# Substitutions in a minibinder against an Amycolatopsis anti-sigma factor antagonist

The target was an anti-sigma factor antagonist from an unclassified Amycolatopsis, possibly a single domain of the protein.

Target sequence: MDQSPSWTAVGRDALLSYRTAHPEPGVAVVGIRGEMDLATAPLMADELAAVRRTGPERLVVDLGGVAFLSSAGIGALLKLDVECGRDGVDLALIPSEPVRRVLTLAGLTECFTIIEPPSEEADRRRLA

Starting 90-residue minibinder: GTKRIDIEIYVSKNKVLIEIKAGGSSLFLLITLKKDDATVKIFSDDDNPLSADDVSVKYDAGENKLTLTIRGNEFEVDLDRSSYKFKIEQ

Every structure and every effect on binding described here is a prediction model's best guess, and none was measured.

## Strand 4 and the loop that follows it

Taken alone, the Lys41Tyr design was predicted to bind more tightly than the starting binder, which served as the first reference. On the binder's strand 4, Lys41 had only grazed the target's Ala106, Gly107 and Leu108, whereas the tyrosine settled against Leu108. An aromatic ring probably suited this nonpolar patch better than a flexible, charged chain did. The binder's Phe28 also picked up the target's Ala72, and its Asp45 came to rest on the target's Ser71. Tyr41 was carried forward in the new reference.

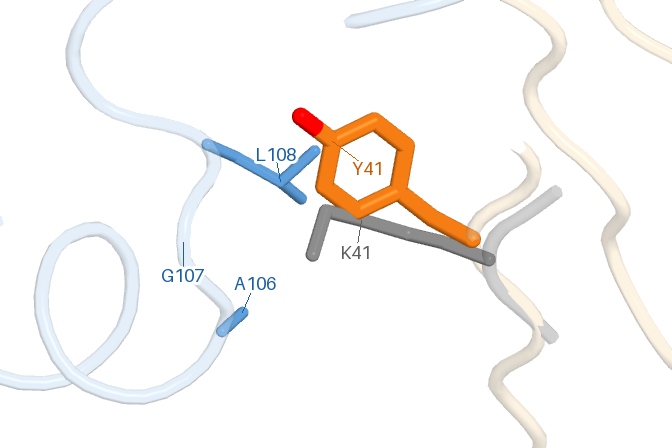
Lys41Tyr beside the target's Ala106, Gly107 and Leu108, with the old side chain in gray, the new one in orange and target residues in blue. Dashes in these pictures mark polar contacts in a single prediction; the text follows the consensus of the predictions, so the two can differ.

What Asp45Glu did to predicted binding, relative to the reference, was essentially nothing. In the binder's loop, Asp45 had leaned on the target's Ser71 and hydrogen-bonded to its backbone, and the longer glutamate kept only the packing. The binder's Glu19 gained a salt bridge to the target's Lys79. Binder Phe28 traded the target's Ala72 for Leu78, while binder Leu30 and Phe43 both left Leu78, and Phe43 reached the target's Ala106. These shifts may have cancelled out, and Asp45 stayed.

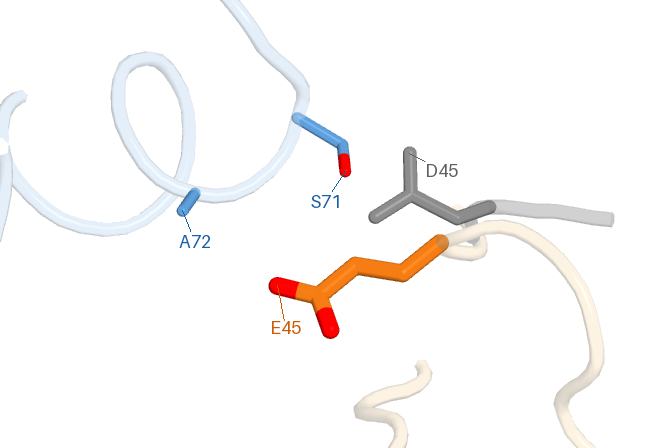
Asp45Glu near the target's Ser71 and Ala72, with the old binder laid onto the new pose.

## Strand 2 against the target's helix

When Lys15Arg was introduced, the model gave much looser binding than for the reference. Lys15, on the binder's strand 2, had formed a salt bridge with the target's Asp81 and a hydrogen bond to the backbone of Cys111, while lying against Val82 and Cys111. Arginine kept both polar interactions and the Cys111 packing but lost Val82, and binder Tyr41 gained the target's Ala106. So small a change hardly explained so large a drop, though the site may have fitted lysine's slim chain and compact charge better than a broad guanidinium group. Lys15 was retained.

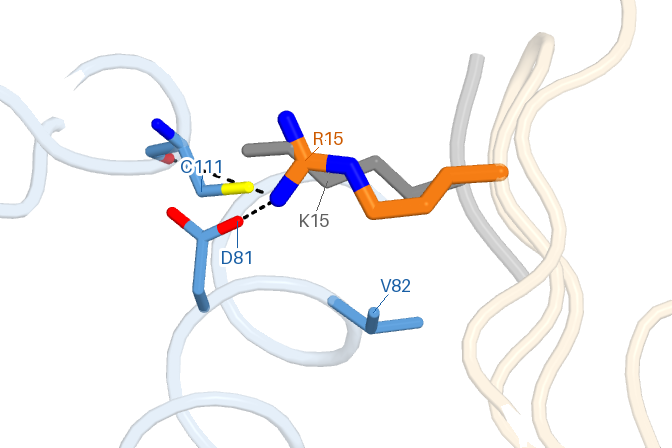
Lys15Arg with the target's Asp81, Val82 and Cys111.

The Lys15Ile design lost a great deal of predicted affinity. The model could not place this binder on the target with confidence, so there were no new contacts to read. Isoleucine has neither a charge to pair with the target's Asp81 nor a side-chain donor for the backbone of Cys111. Together with the arginine result, this suggested that the position needed both lysine's charge and its shape. The reference was unchanged.

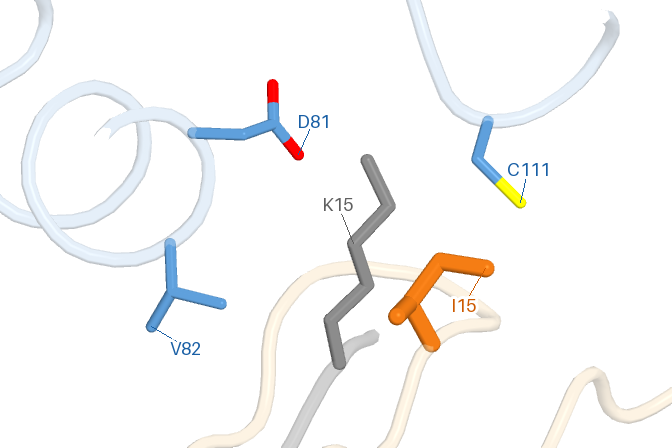
Lys15Ile with the target's Asp81, Val82 and Cys111.

Swapping in Leu17Gln left a far weaker predicted binder than the reference. Leu17, further along the binder's strand 2, had rested on the target's Leu78 and Lys79. With glutamine, no reliable arrangement of the complex emerged. A polar amide was presumably a poor substitute for leucine's close, nonpolar fit against this stretch of helix, and the substitution was dropped.

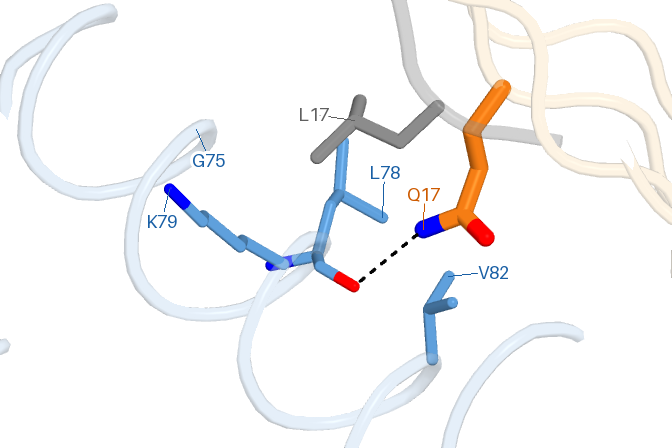
Leu17Gln facing the target's Gly75, Leu78, Lys79 and Val82.

## Around the target's Val82 and Arg86

On its own, Ser82Pro gave a design expected to bind more tightly than the reference. Ser82, in a binder loop, had lain against the target's Arg86, and the proline only brushed that residue, so the contacts did not account for the gain. Proline restricts the backbone and may have steadied the loop in a useful conformation, but that remained a guess. Pro82 joined Tyr41 in the reference.

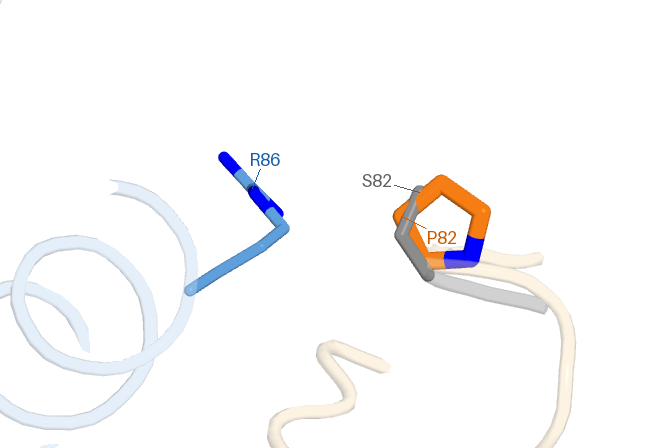
Ser82Pro next to the target's Arg86.

The effect of Leu17Val on modelled binding was to reduce it sharply. Valine at this strand 2 position still touched the target's Leu78, but it exchanged Lys79 for Val82. Elsewhere the binder's Phe43 lost the target's Ser71, and the backbone of binder Pro82 gained a hydrogen bond to the target's Arg86. Being nonpolar was evidently not enough here, and valine, which branches right next to the backbone, probably could not reproduce leucine's shape. Leu17 was kept.

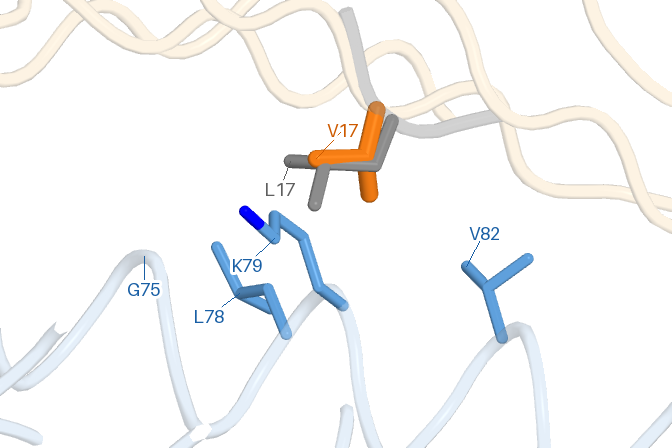
Leu17Val facing the target's Gly75, Leu78, Lys79 and Val82.

With Ser12Asp introduced, the prediction was for much looser binding. Ser12, on the binder's strand 1, had sat against the target's Val82. Aspartate kept that contact and added the target's Gly85, while binder Leu30 lost the target's Cys111. No salt bridge formed with the nearby Arg86 of the target. One plausible reading was that a carboxylate pressed against a nonpolar surface gave up water without gaining a partner. The reference kept its serine.

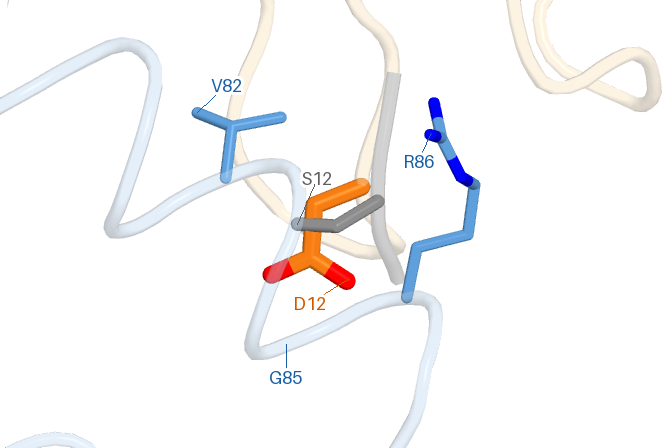
Ser12Asp near the target's Val82, Gly85 and Arg86.

## Strands 3 and 4

The Leu30Phe design gained predicted affinity over the reference. On the binder's strand 3, Leu30 had touched the target's Leu78 and Cys111. Phenylalanine held on to both and also reached Leu108, the target residue on which binder Tyr41 rested. The larger ring seemed to fill this hydrophobic space more completely. Phe30 was carried forward alongside Tyr41 and Pro82.

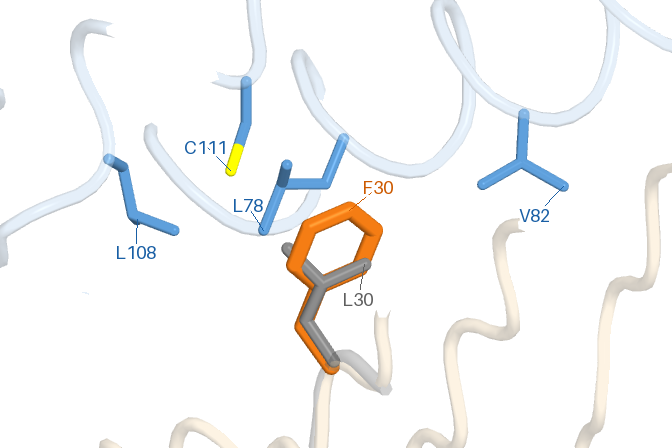
Leu30Phe among the target's Leu78, Val82, Leu108 and Cys111.

Swapping in Ala38Phe left a binder predicted to be about as good as the reference. Neither the alanine nor the phenylalanine at this position on the binder's strand 4 made lasting contact with the target. The added ring apparently had no target surface within reach, and Ala38 stayed.

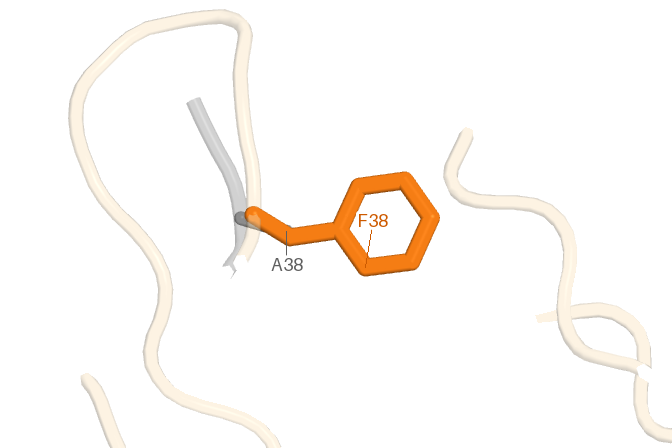
Ala38Phe on the binder, with no target residue close enough to be drawn.

Taken by itself, the Phe43Thr design was predicted to bind far less tightly than the reference. Phe43, on the binder's strand 4, had stretched across the target's Ser71, Ile74 and Leu78. Threonine reached only Ser71, and a new contact between binder Tyr41 and the target's Ala106 did not compensate. The likely cost was the loss of hydrophobic cover over Ile74 and Leu78, which a short, polar side chain could not supply. Phe43 remained.

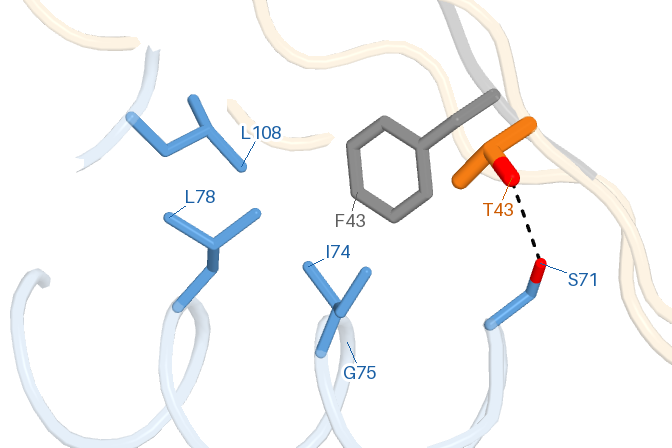
Phe43Thr with the target's Ser71, Ile74, Gly75, Leu78 and Leu108.

What Phe28Asp did to computed binding was weaken it greatly. Phe28, on the binder's strand 3, had lain over the target's Ala72 and Gly75, whereas aspartate scarcely reached Gly75. Binder Tyr10 also lost the target's Val82, and binder Phe43 gained the target's Leu108. Alanine and glycine leave a shallow, open patch on a helix, which a large flat ring can cover and a short carboxylate probably could not. The substitution was not adopted.

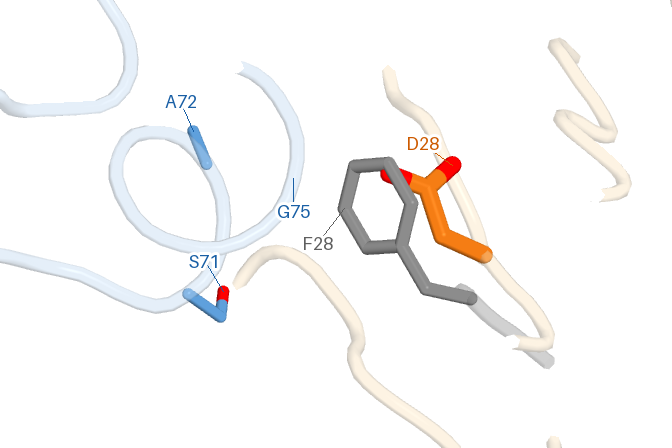
Phe28Asp opposite the target's Ser71, Ala72 and Gly75.

When Phe28Ala was introduced, predicted binding was much looser than in the reference. Alanine had no consistent contact with the target, leaving Ala72 and Gly75 without the ring, although binder Phe43 again reached the target's Leu108. Because alanine is uncharged, the result suggested that losing the ring was enough to do the damage, quite apart from aspartate's charge. Phe28 was retained.

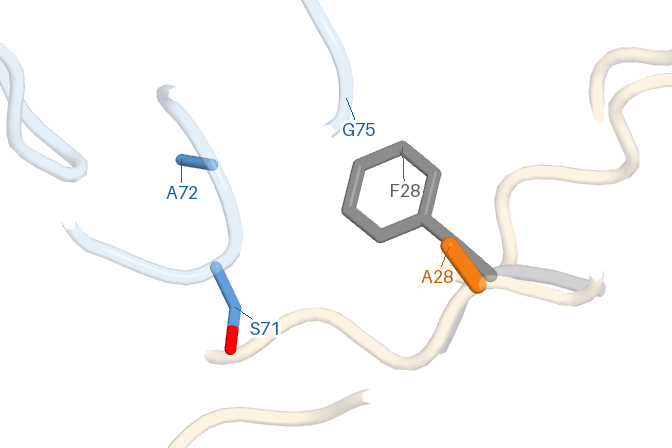
Phe28Ala opposite the target's Ser71, Ala72 and Gly75.

The Phe28Thr design lost much of its predicted affinity. Threonine also failed to stay in touch with the target. Binder Tyr10 lost the target's Val82, binder Phe43 gave up the target's Ser71 and gained Leu108, and binder Ser12 formed a hydrogen bond to the backbone of the target's Arg86. Whether charged, nonpolar or polar, a small side chain at position 28 seemed unable to span the gap to the helix. The reference stood.

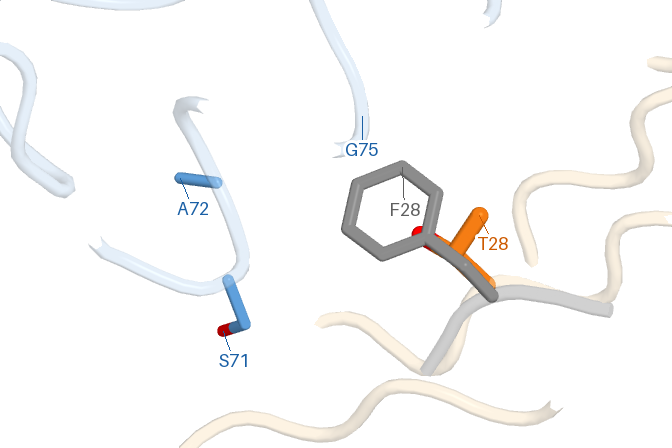
Phe28Thr opposite the target's Ser71, Ala72 and Gly75.

Swapping in Phe30Gln made for a much weaker predicted binder. The binder's Phe30 had nestled among the target's Leu78, Leu108 and Cys111, and with glutamine the model found no trustworthy placement for the binder. Leucine had been workable here and phenylalanine better, so the site appeared to reward nonpolar bulk and to offer little to an amide. Phe30 was kept.

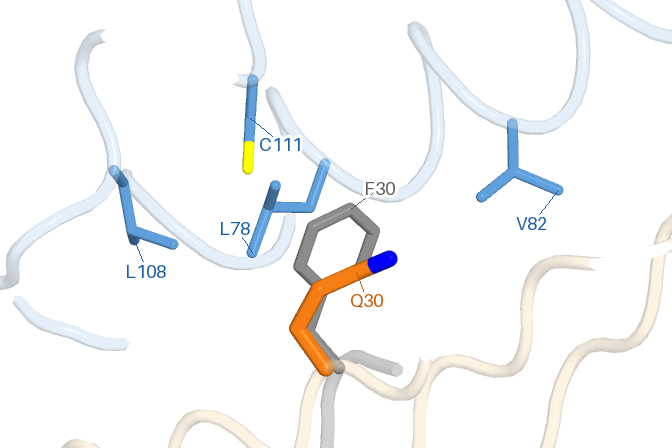
Phe30Gln among the target's Leu78, Val82, Leu108 and Cys111.

## The loop beside the target's Ser71, and strand 2

Taken alone, the Asp45Tyr design was expected to bind far less tightly than the reference. In this reference the binder's Asp45 simply rested on the target's Ser71. Tyrosine kept that contact and added the target's Leu38 and Ala72, so the contacts did not explain the loss. Since glutamate had been tolerated, the loop may have preferred an acidic residue or been unable to accommodate a bulky ring comfortably. Asp45 stayed.

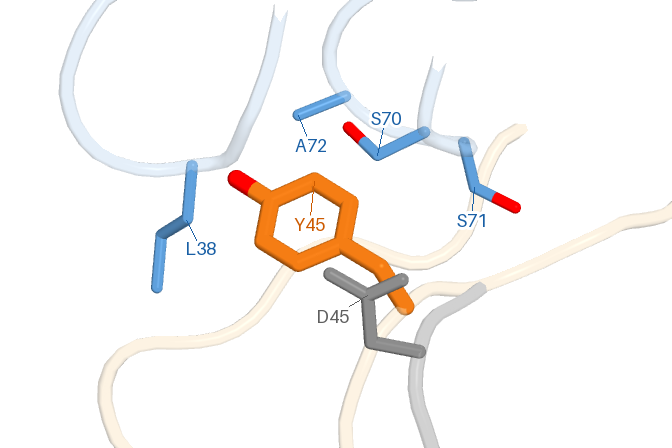
Asp45Tyr near the target's Leu38, Ser70, Ser71 and Ala72.

The effect of Leu17Ile, relative to the reference, was a steep fall in predicted binding. Isoleucine on the binder's strand 2 kept leucine's contacts with the target's Leu78 and Lys79 and added Val82. Binder Glu19 also gained a salt bridge to the target's Lys79, and binder Asp45 touched the target's Leu38. Nothing in these contacts accounted for the drop. As glutamine and valine had also fared badly, the position probably depended on leucine's exact shape as well as its hydrophobicity, and Leu17 was retained.

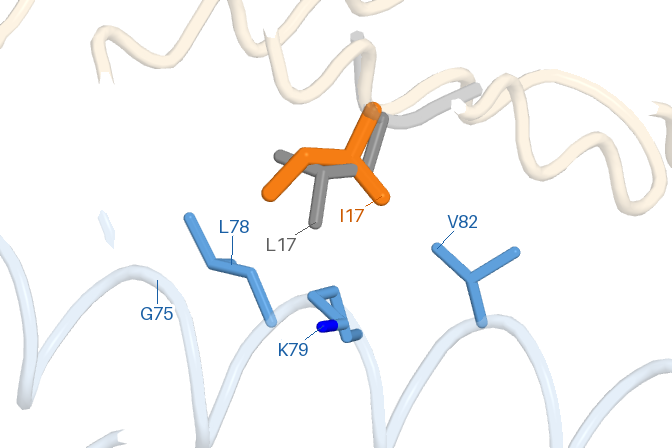
Leu17Ile facing the target's Gly75, Leu78, Lys79 and Val82.

## The final design and its interface

The best design overall was Leu30Phe+Lys41Tyr+Ser82Pro. It was predicted to bind far better than the starting binder, and its interface was modelled with confidence.

Final sequence: GTKRIDIEIYVSKNKVLIEIKAGGSSLFLFITLKKDDATVYIFSDDDNPLSADDVSVKYDAGENKLTLTIRGNEFEVDLDRPSYKFKIEQ

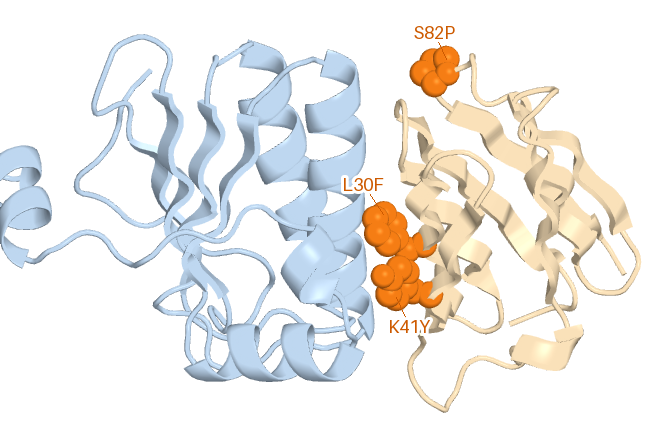
The whole final complex, with the target in pale blue, the binder in pale orange and the side chains that differ from the start as orange spheres.

The predictions favored a sheet of large nonpolar side chains laid across the target's helix from Ser71 to Val82 and onto Leu108 and Cys111. Binder Phe28 covered the target's Ala72 and Gly75, and Phe43 spanned Ser71, Ile74 and Leu78. Binder Phe30 filled the space among the target's Leu78, Leu108 and Cys111, with Tyr41 also lying on the last two. Against the target's Leu78 and Lys79, binder position 17 favored leucine over even its closest relatives.

Toward the rim, the predictions favored lysine at binder position 15 for the target's Asp81 and Cys111 backbone, and serine over aspartate at 12. They also favored proline at 82 beside the target's Arg86, and aspartate or glutamate at 45 beside its Ser71. Binder Tyr10, on the target's Lys79, Val82 and Glu83, was never varied. Nor were binder Ser25, on the target's Leu38, and Ser44, whose backbone hydrogen-bonded to the target's Ser71.

The changes to avoid, by these predictions, were small or polar replacements for the binder's phenylalanines, isoleucine, valine or glutamine at 17, arginine or isoleucine at 15, aspartate at 12 and tyrosine at 45. Bulk out of the target's reach brought no predicted benefit, and extra contacts alone did not guarantee a better design.